Scientist: What surface does this nanobody cover on its target, a bacterial 4,5-dioxygenase?

The target sequence is: MPEISGYHAHVYFDAETKDLAARICSEARDLFGIDMGRIHERAVGPHPCWSCQLAFGPAQASDVIGWLATHRAGLTVFLHPETGNALQDHRDHAIWMGAQQPLKLDIFE

The starting binder is: DVQLVESGGGLVQPGGSLRLSCVASGFTLSRYEMGWVRQAPGKGLEWVSEINTYGFTDYADSVKGRFAISRDNAKNTLYLQMNRLKPEDTAVYYCARGESLLGGGKYAGQGTQVTVSS

Modelled complex:
């Protein structure tokens, strides 16, 4: 049984939805006191499009997940736990709000 | 509690090198986007460099090719290798987490002074 040290949620967007994604992420950061990463205007890591990372702990997960599910305003959110195994976290433990996207998982092999 | 402690600054002649270190405690550094910002005398904060959770790096134009950011996850430590230093690199350098890389905020260290002077 893997221990979950925290979660990442990645809010996906494009040039037309960048400002909306930034507002969603900053609201989540302010409401829950969680970490907001940089607004990435290119595909980074395994993500197939532009994204912004939210990082939070297990104690915050219930509130953050519920809020994102109801306030993502139609944007896709890719969420995963942090178990110490990045490949499994992105491949096997993926949680999608909205349409699932093809992840570039080969960076973990 | 979250702490970031910078070290490795000092006085160096133009053309010299320094390596800054930032030891993180209270959180796992590799879970967050991390980087360096600096504040020159009488100026505002300037973003310098960033490394994301997947290991991709990015740099301000003024330091590209001279500075290299890296991290050692086992030591929970972020580094900035600074080569070919110029007088305009003189600043207090801060290690920062997440949105604190955009200036201010509670996730930045106390800073380490770098002075480049002949």
């Amino acid at each position: 049984m893997p221990e979950i040290s925290g979660y990442h949620a990645h809010v996906y967007f494009d040039a037309e939805t960048k400002d909306l994604a930034a507002r969603i992420c900053s609201e989540a950061r302010d409401l829950f006191g969680i970490d907001m990463g940089r607004i990435h205007e290119r595909a980074v890591g395994p993500h197939p499009c532009w994204s912004c990372q939210l990082a939070f702990g297990p104690a915050q997960a219930s509130d953050v997940i519920g809020w994102l599910a109801t306030h993502r305003a139609g944007l896709t959110v890719f969420l995963h736990p942090e178990t110490g195994n990045a490949l499994q976290d992105h491949r096997d433990h993926a949680i999608w709000m909205g349409a699932q996207q093809p992840l570039k998982l080969d960076i973990f092999e | 509690d979250v702490q970031l402690v910078e070290s490795g600054g000092g006085l160096v002649q133009p053309g010299g090198s320094l390596r800054l270190s930032c030891v993180a405690s209270g959180f796992t550094l590799s879970r967050y986007e991390m980087g360096w910002v600096r504040q020159a005398p009488g100026k505002g904060l300037e973003w310098v460099s960033e490394i994301n959770t997947y290991g991709f790096t990015d740099y301000a134009d003024s330091v590209k090719g001279r500075f290299a950011i890296s991290r050692d996850n086992a030591k929970n430590t972020l580094y900035l290798q600074m080569n070919r230093l110029k007088p305009e690199d003189t600043a207090v350098y801060y290690c920062a987490r997440g949105e604190s890389l955009l200036g201010g905020g509670k996730y930045a260290g106390q800073g380490t002074q770098v002075t480049v002077s002949s």

Colleague: It covers histidine-rich strands, nearby helix residues, and a loop stretch carrying the target's Asp35, Arg38 and Arg42. Numbering runs sequentially along each chain and follows no antibody scheme. All structures and outcomes here are computed predictions, untested by experiment.

Scientist: In the first trial, how would the binder fare with glycine 104 to arginine?

Colleague: Likely on par with the start. Neither residue makes a lasting contact with the target, and the starting design stays.

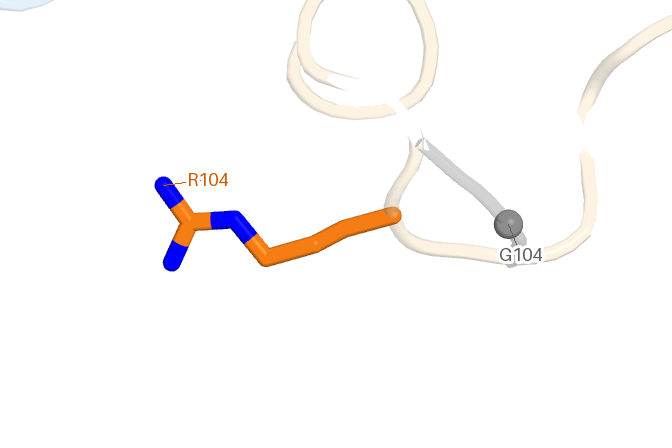
Glycine 104 to arginine, with the old residue gray and the new orange; target residues, blue in close-ups, are too distant to appear. Each close-up shows one of several predicted models, with close polar atoms joined by dashes; the text counts only contacts that most of the models share.

Scientist: Is glutamate 50 to asparagine expected to keep, gain or lose binding?

Colleague: Likely to gain, and it becomes the best design so far. The binder's Asn50 still rests against target Arg38 but gives up glutamate's salt bridge to it, while binder Phe56 picks up contact with target Val44. These contacts don't clearly explain why losing a charge pair should help.

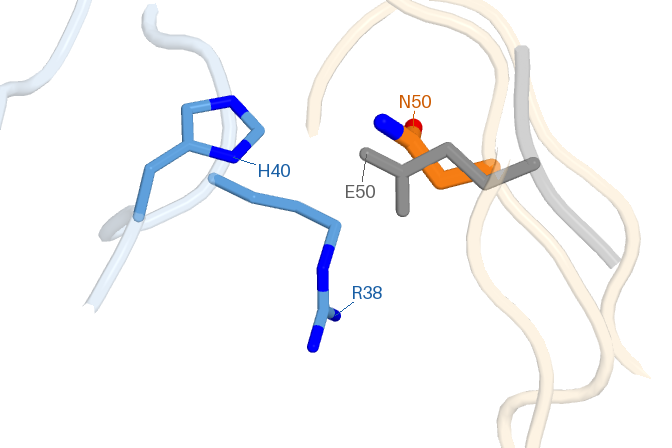
Glutamate 50 to asparagine, beside target Arg38 and His40.

Scientist: Does a variant with arginine 31 to threonine, glutamate 33 to lysine and phenylalanine 56 to asparagine bind better or worse?

Colleague: Far worse, by prediction, with no reliable placement on the target. Beforehand, binder Arg31 hydrogen-bonds to target His8 and Phe56, binder Glu33 to target His40 and the Arg38 backbone, and binder Phe56 lies against target Val44 and Gly45. Lysine near that arginine may be repelled, but no single substitution can be blamed.

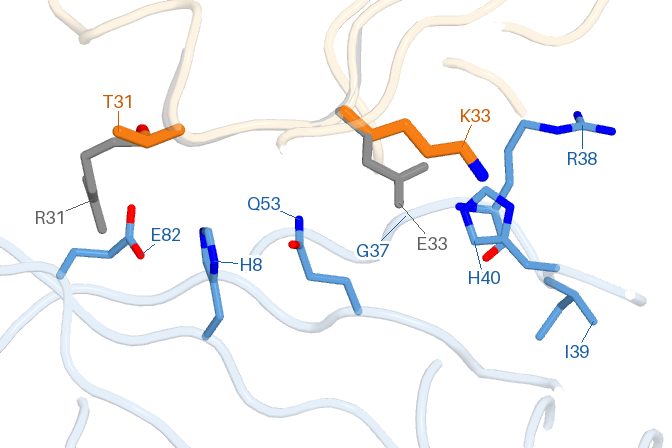
Arginine 31 to threonine and glutamate 33 to lysine, overlaid on the earlier pose near target His8, Arg38 and His40.

Scientist: Is leucine 29 to isoleucine an upgrade?

Colleague: No, it's a predicted sideways move and isn't kept. Neither side chain steadily touches the target, though the backbone of binder Thr57 gains a hydrogen bond to target Arg42.

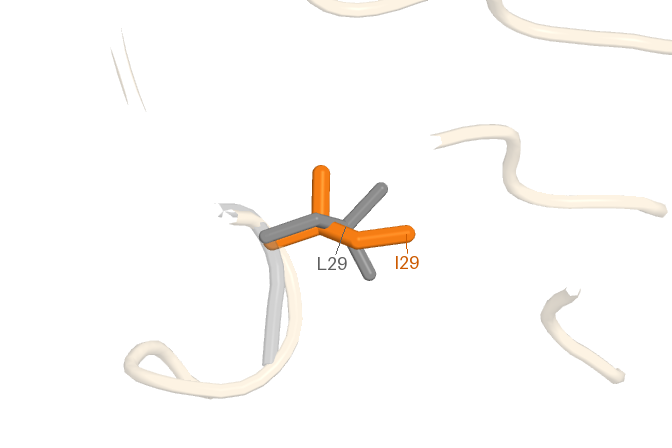
Leucine 29 to isoleucine, with no target residue close enough to draw.

Scientist: Were the binder to carry tyrosine 32 to tryptophan, tyrosine 54 to isoleucine and glutamate 99 to arginine, how would it fare?

Colleague: Likely far worse, and its position becomes uncertain. In the best design so far, binder Tyr32 lies on target Asp35 and Ala55, binder Tyr54 hydrogen-bonds to target His10, His47 and His90, and binder Glu99 pairs backbones with target Met36. Isoleucine cannot make those histidine bonds, although this trial doesn't separate the substitutions.

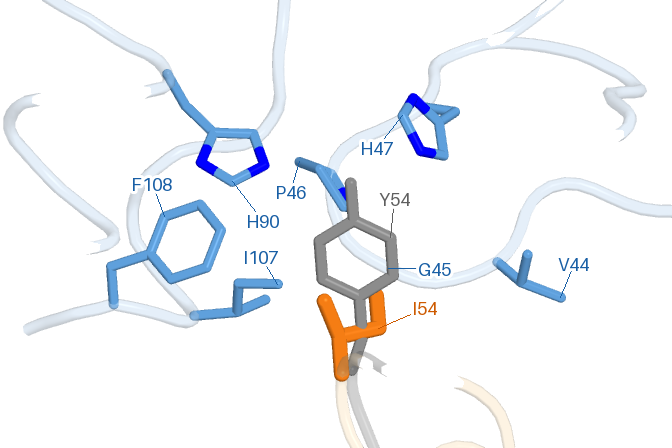
Tyrosine 54 to isoleucine, overlaid on the earlier pose near target Pro46, His47, His90 and Phe108.

Scientist: Would tyrosine 32 to asparagine keep, gain or lose binding?

Colleague: It's likely to lose a great deal, and no dependable complex emerges. The small amide probably cannot replace the broad ring lying across target Asp35 and Ala55.

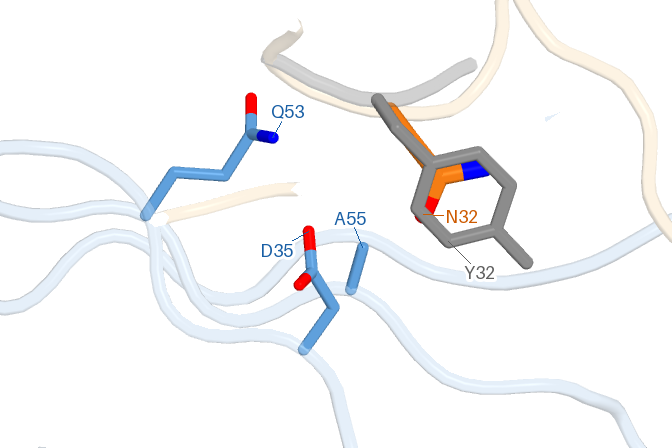
Tyrosine 32 to asparagine, near target Asp35, Gln53 and Ala55.

Scientist: Suppose I order tyrosine 54 to asparagine, threonine 57 to asparagine and glycine 104 to alanine together. Better or worse?

Colleague: Far worse; predicted binding drops, and the new contacts can't be trusted. Binder Thr57 and Gly104 only graze target Arg42 and Arg29, respectively, whereas binder Tyr54 nestles among the target's histidines, Pro46 and Phe108. Losing that ring is a plausible cause, but it isn't isolated here.

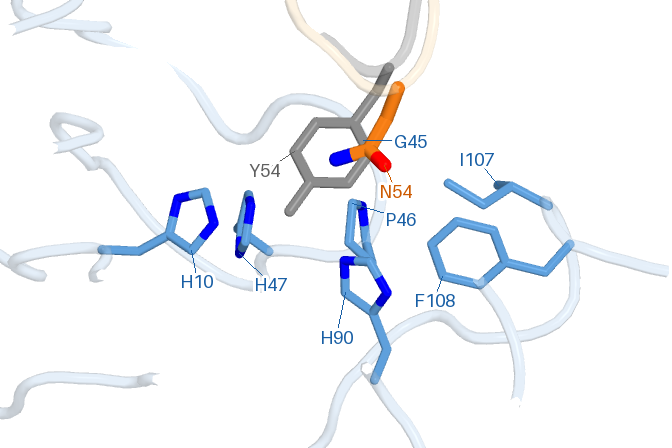
Tyrosine 54 to asparagine, among target His10, His47, His90 and Phe108.

Scientist: Is arginine 31 to isoleucine, with glycine 104 to arginine and lysine 106 to arginine, an upgrade?

Colleague: No, it's a predicted downgrade. Binder Ile31 keeps the backbone bond to target His8 and touches target Ser5 and Glu82, but loses the bond to target Phe56. Binder Arg104 brings positive charge near target Arg29, and binder Arg106 drops lysine's bond to target Gly33. Binder Glu33 also trades its hydrogen bonds for a salt bridge with target Arg38. Any of these could contribute.

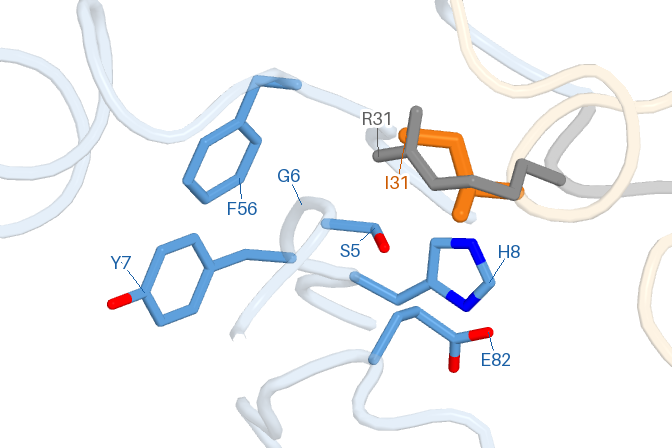
Arginine 31 to isoleucine, near target Ser5, His8, Phe56 and Glu82.

Scientist: How would glutamate 33 to arginine, phenylalanine 56 to asparagine and glycine 103 to glutamine fare?

Colleague: Likely far worse, without a credible docking position. At stake are binder Glu33's bonds to target Arg38 and His40, binder Phe56's packing on the target loop, and binder Gly103's backbone bond to target Arg29. Charge reversal at binder position 33 may hurt, but again it comes with other substitutions.

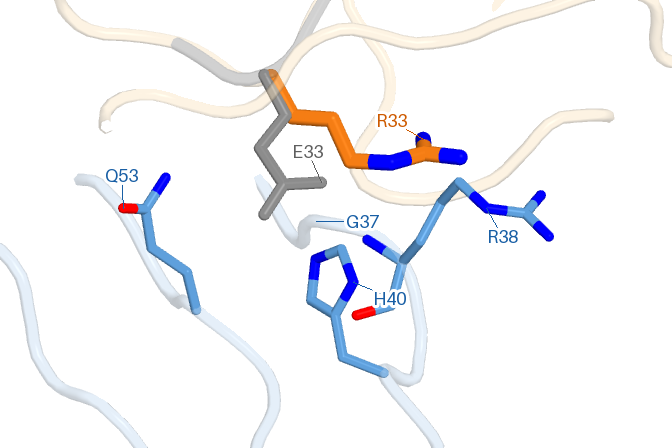
Glutamate 33 to arginine, overlaid on the earlier pose near target Gly37, Arg38 and His40.

Scientist: What is expected of tyrosine 54 to histidine: binding kept, gained or lost?

Colleague: Likely lost, by a wide margin, with no settled placement. Histidine is aromatic and polar but shorter, so it probably cannot reach target His10, His47 and His90 as tyrosine's hydroxyl does.

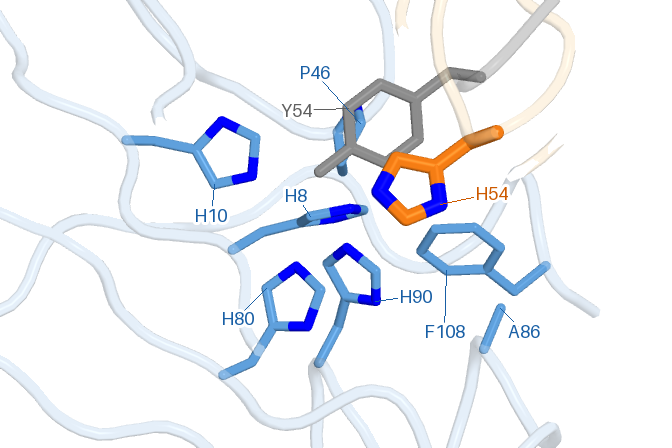
Tyrosine 54 to histidine, near target His8, His10, His80 and His90.

Scientist: Does tyrosine 32 to threonine bind better or worse?

Colleague: Far worse in the prediction, which again can't place the binder reliably. Threonine keeps a hydroxyl but, like asparagine, lacks the ring, suggesting that coverage of target Asp35 and Ala55 is what matters.

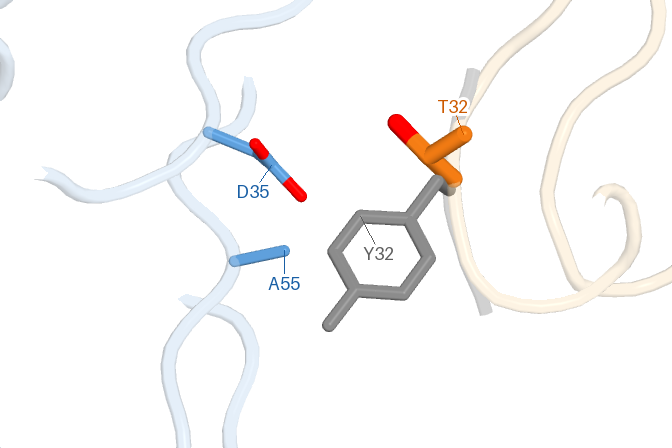
Tyrosine 32 to threonine, beside target Asp35 and Ala55.

Scientist: Is asparagine 52 to aspartate an upgrade?

Colleague: No, it's expected to be a sideways move, so asparagine stays. Both residues only brush target His40 and Val44, which may leave the added charge little to act on.

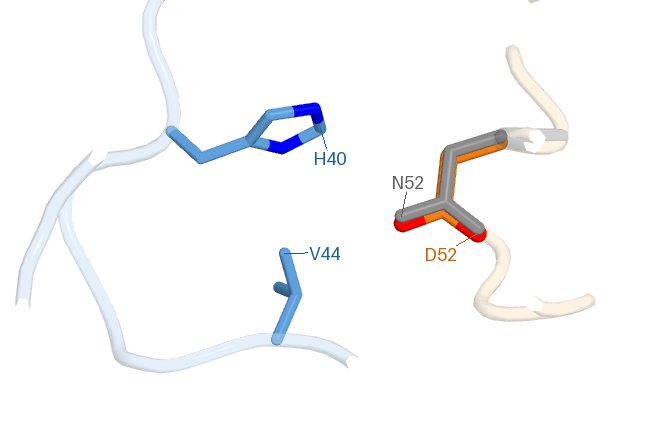
Asparagine 52 to aspartate, near target His40 and Val44.

Scientist: How would the binder do with arginine 31 to leucine, asparagine 50 to glutamate and lysine 106 to arginine?

Colleague: Likely worse than the best design so far. Binder Leu31 keeps the backbone bond to target His8 and touches target Glu82, and binder Glu50 restores the salt bridge with target Arg38. However, the bonds to target Phe56 and Gly33 disappear, as does packing on target Val44. That fits the earlier preference for binder Asn50, though the other substitutions may contribute.

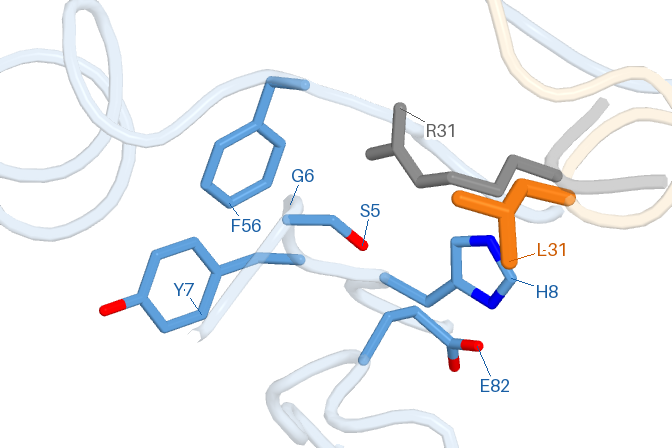
Arginine 31 to leucine, near target His8, Phe56 and Glu82.

Scientist: Should I expect glutamate 99 to tryptophan to keep, gain or lose binding?

Colleague: It's likely to keep it, and isn't carried forward. The backbone bond to target Met36 survives, while packing shifts to target Gly37 and Arg38. Binder Thr57 and Asp58 also engage target Arg42. A bond made through the backbone may explain why such different side chains are tolerated.

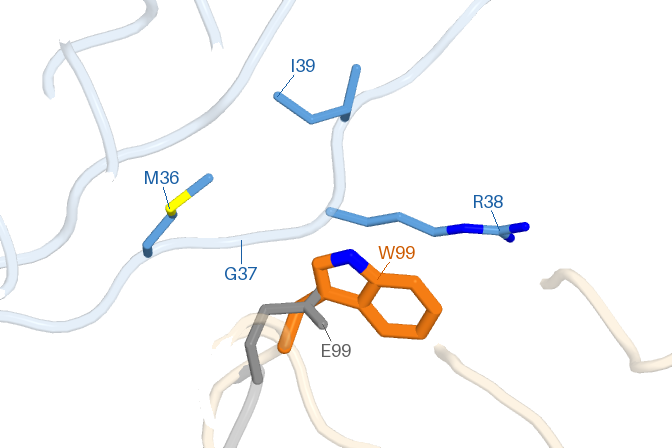
Glutamate 99 to tryptophan, beside target Met36, Gly37 and Arg38.

Scientist: I'm deciding whether to order the variant with asparagine 50 to isoleucine, threonine 53 to tyrosine and phenylalanine 56 to methionine. How does it compare with the best design so far?

Colleague: Far worse as modelled, with no trustworthy bound arrangement. Binder Thr53 sits against target His8 and hydrogen-bonds to target Gln53, where tyrosine may be too bulky. The other substitutions alter residues touching target Arg38, Val44 and Gly45, so the cause stays open.

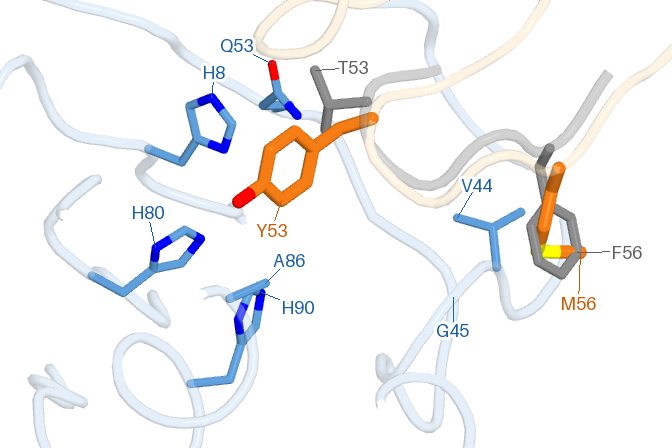
Threonine 53 to tyrosine and phenylalanine 56 to methionine, near target His8, Val44, Gly45 and Gln53.

Scientist: Is arginine 31 to isoleucine, with phenylalanine 56 to aspartate and glycine 104 to arginine, an upgrade?

Colleague: Yes, a predicted upgrade, and all three enter the best design so far. Binder Asp56 still touches target Val44 and hydrogen-bonds to the Gly45 backbone, which a phenyl ring cannot do. Target Arg42 gains a backbone bond from binder Thr57 and a salt bridge with binder Asp58. Binder Ile31 retains only the bond to target His8, and binder Arg104 makes no lasting contact. The added polar bonds may explain the gain, but credit belongs to the combination.

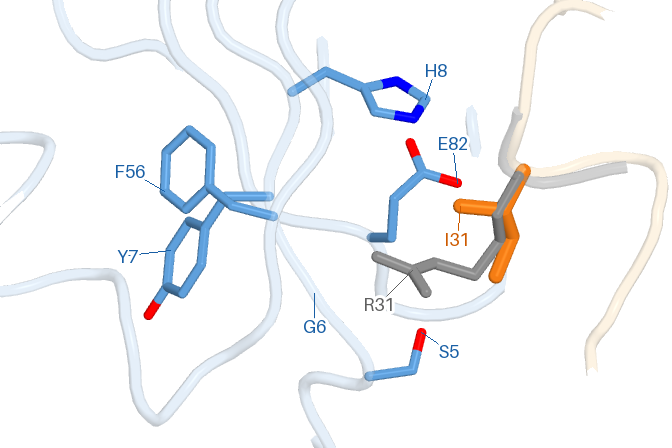
Arginine 31 to isoleucine, beside target Ser5, His8 and Glu82.

Scientist: How would that design fare with isoleucine 31 to arginine?

Colleague: Likely better, and this becomes the best design so far. Binder Arg31 keeps the backbone bond to target His8 and adds contact with target Glu82. A long, positive side chain plausibly suits that acidic neighbour, although no salt bridge is predicted.

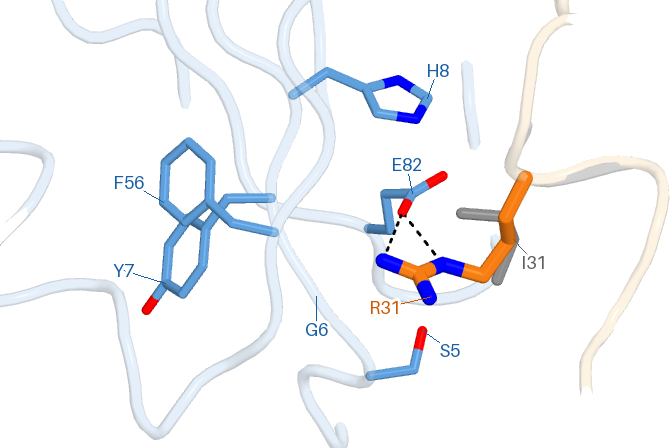
Isoleucine 31 to arginine, near target His8, Phe56 and Glu82.

Scientist: Is aspartate 58 to lysine expected to keep, gain or lose binding?

Colleague: Likely to lose heavily, leaving the binder's position unresolved. Its Asp58 forms a salt bridge with target Arg42, and lysine presumably turns that attraction into repulsion.

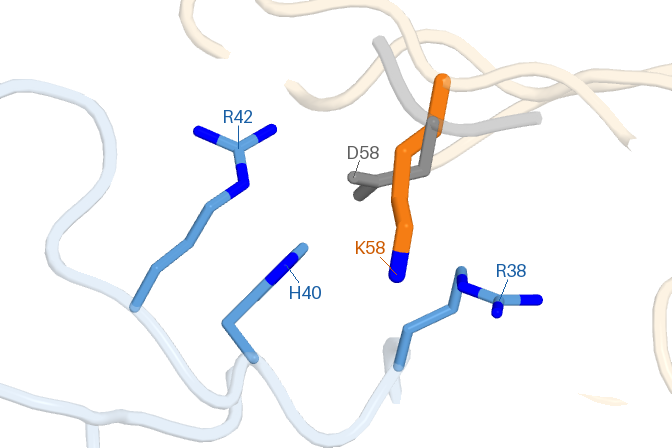
Aspartate 58 to lysine, near target Arg38, His40 and Arg42.

Scientist: And does tyrosine 54 to serine bind better or worse?

Colleague: Far worse, by prediction, with no convincing fit. Serine's hydroxyl probably falls short of the target's histidines, and there is no ring to press against target Pro46 and Phe108.

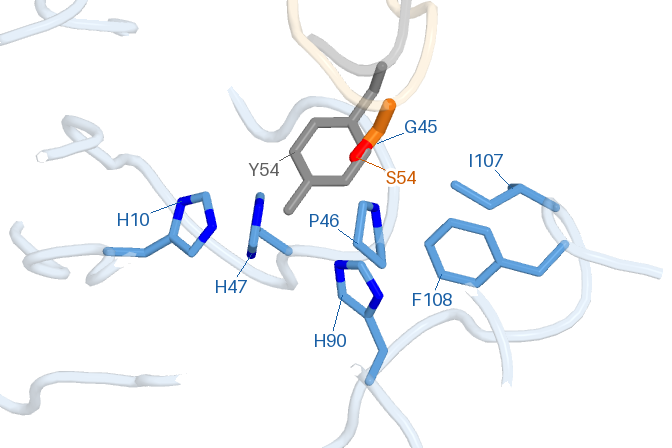
Tyrosine 54 to serine, among target His10, Pro46, His47, His90 and Phe108.

Scientist: Which design is best overall?

Colleague: The one carrying glutamate 50 to asparagine, phenylalanine 56 to aspartate and glycine 104 to arginine. It is predicted to bind far better than the start, with a confidently modelled interface.

Its sequence is: DVQLVESGGGLVQPGGSLRLSCVASGFTLSRYEMGWVRQAPGKGLEWVSNINTYGDTDYADSVKGRFAISRDNAKNTLYLQMNRLKPEDTAVYYCARGESLLGRGKYAGQGTQVTVSS

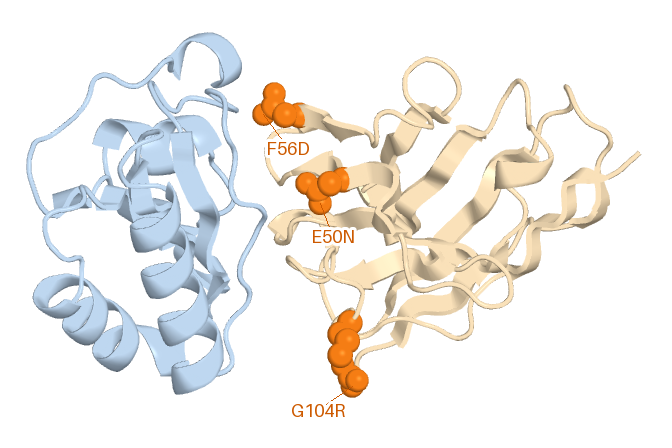
The whole final complex, with the target pale blue, the binder pale orange and side chains that differ from the start as orange spheres.

Scientist: So what does this target want from a binder?

Colleague: The predictions favor tyrosine at binder position 54, reaching the target's histidines, and at 32, covering target Asp35 and Ala55. They prefer binder Arg31 to isoleucine beside target Glu82, neutral Asn50 to glutamate beside target Arg38, and acidic Asp58 opposite target Arg42.

The favored design also bonds binder Glu33, Thr53 and Asp56 to target His40, Gln53 and Gly45, respectively, and pairs binder Arg97 with target Asp35, though no trial isolates these. Binder positions 29, 52, 99 and 104 tolerate the single substitutions tried. Above all, the predictions argue against shrinking either tyrosine or putting a positive charge opposite target Arg42.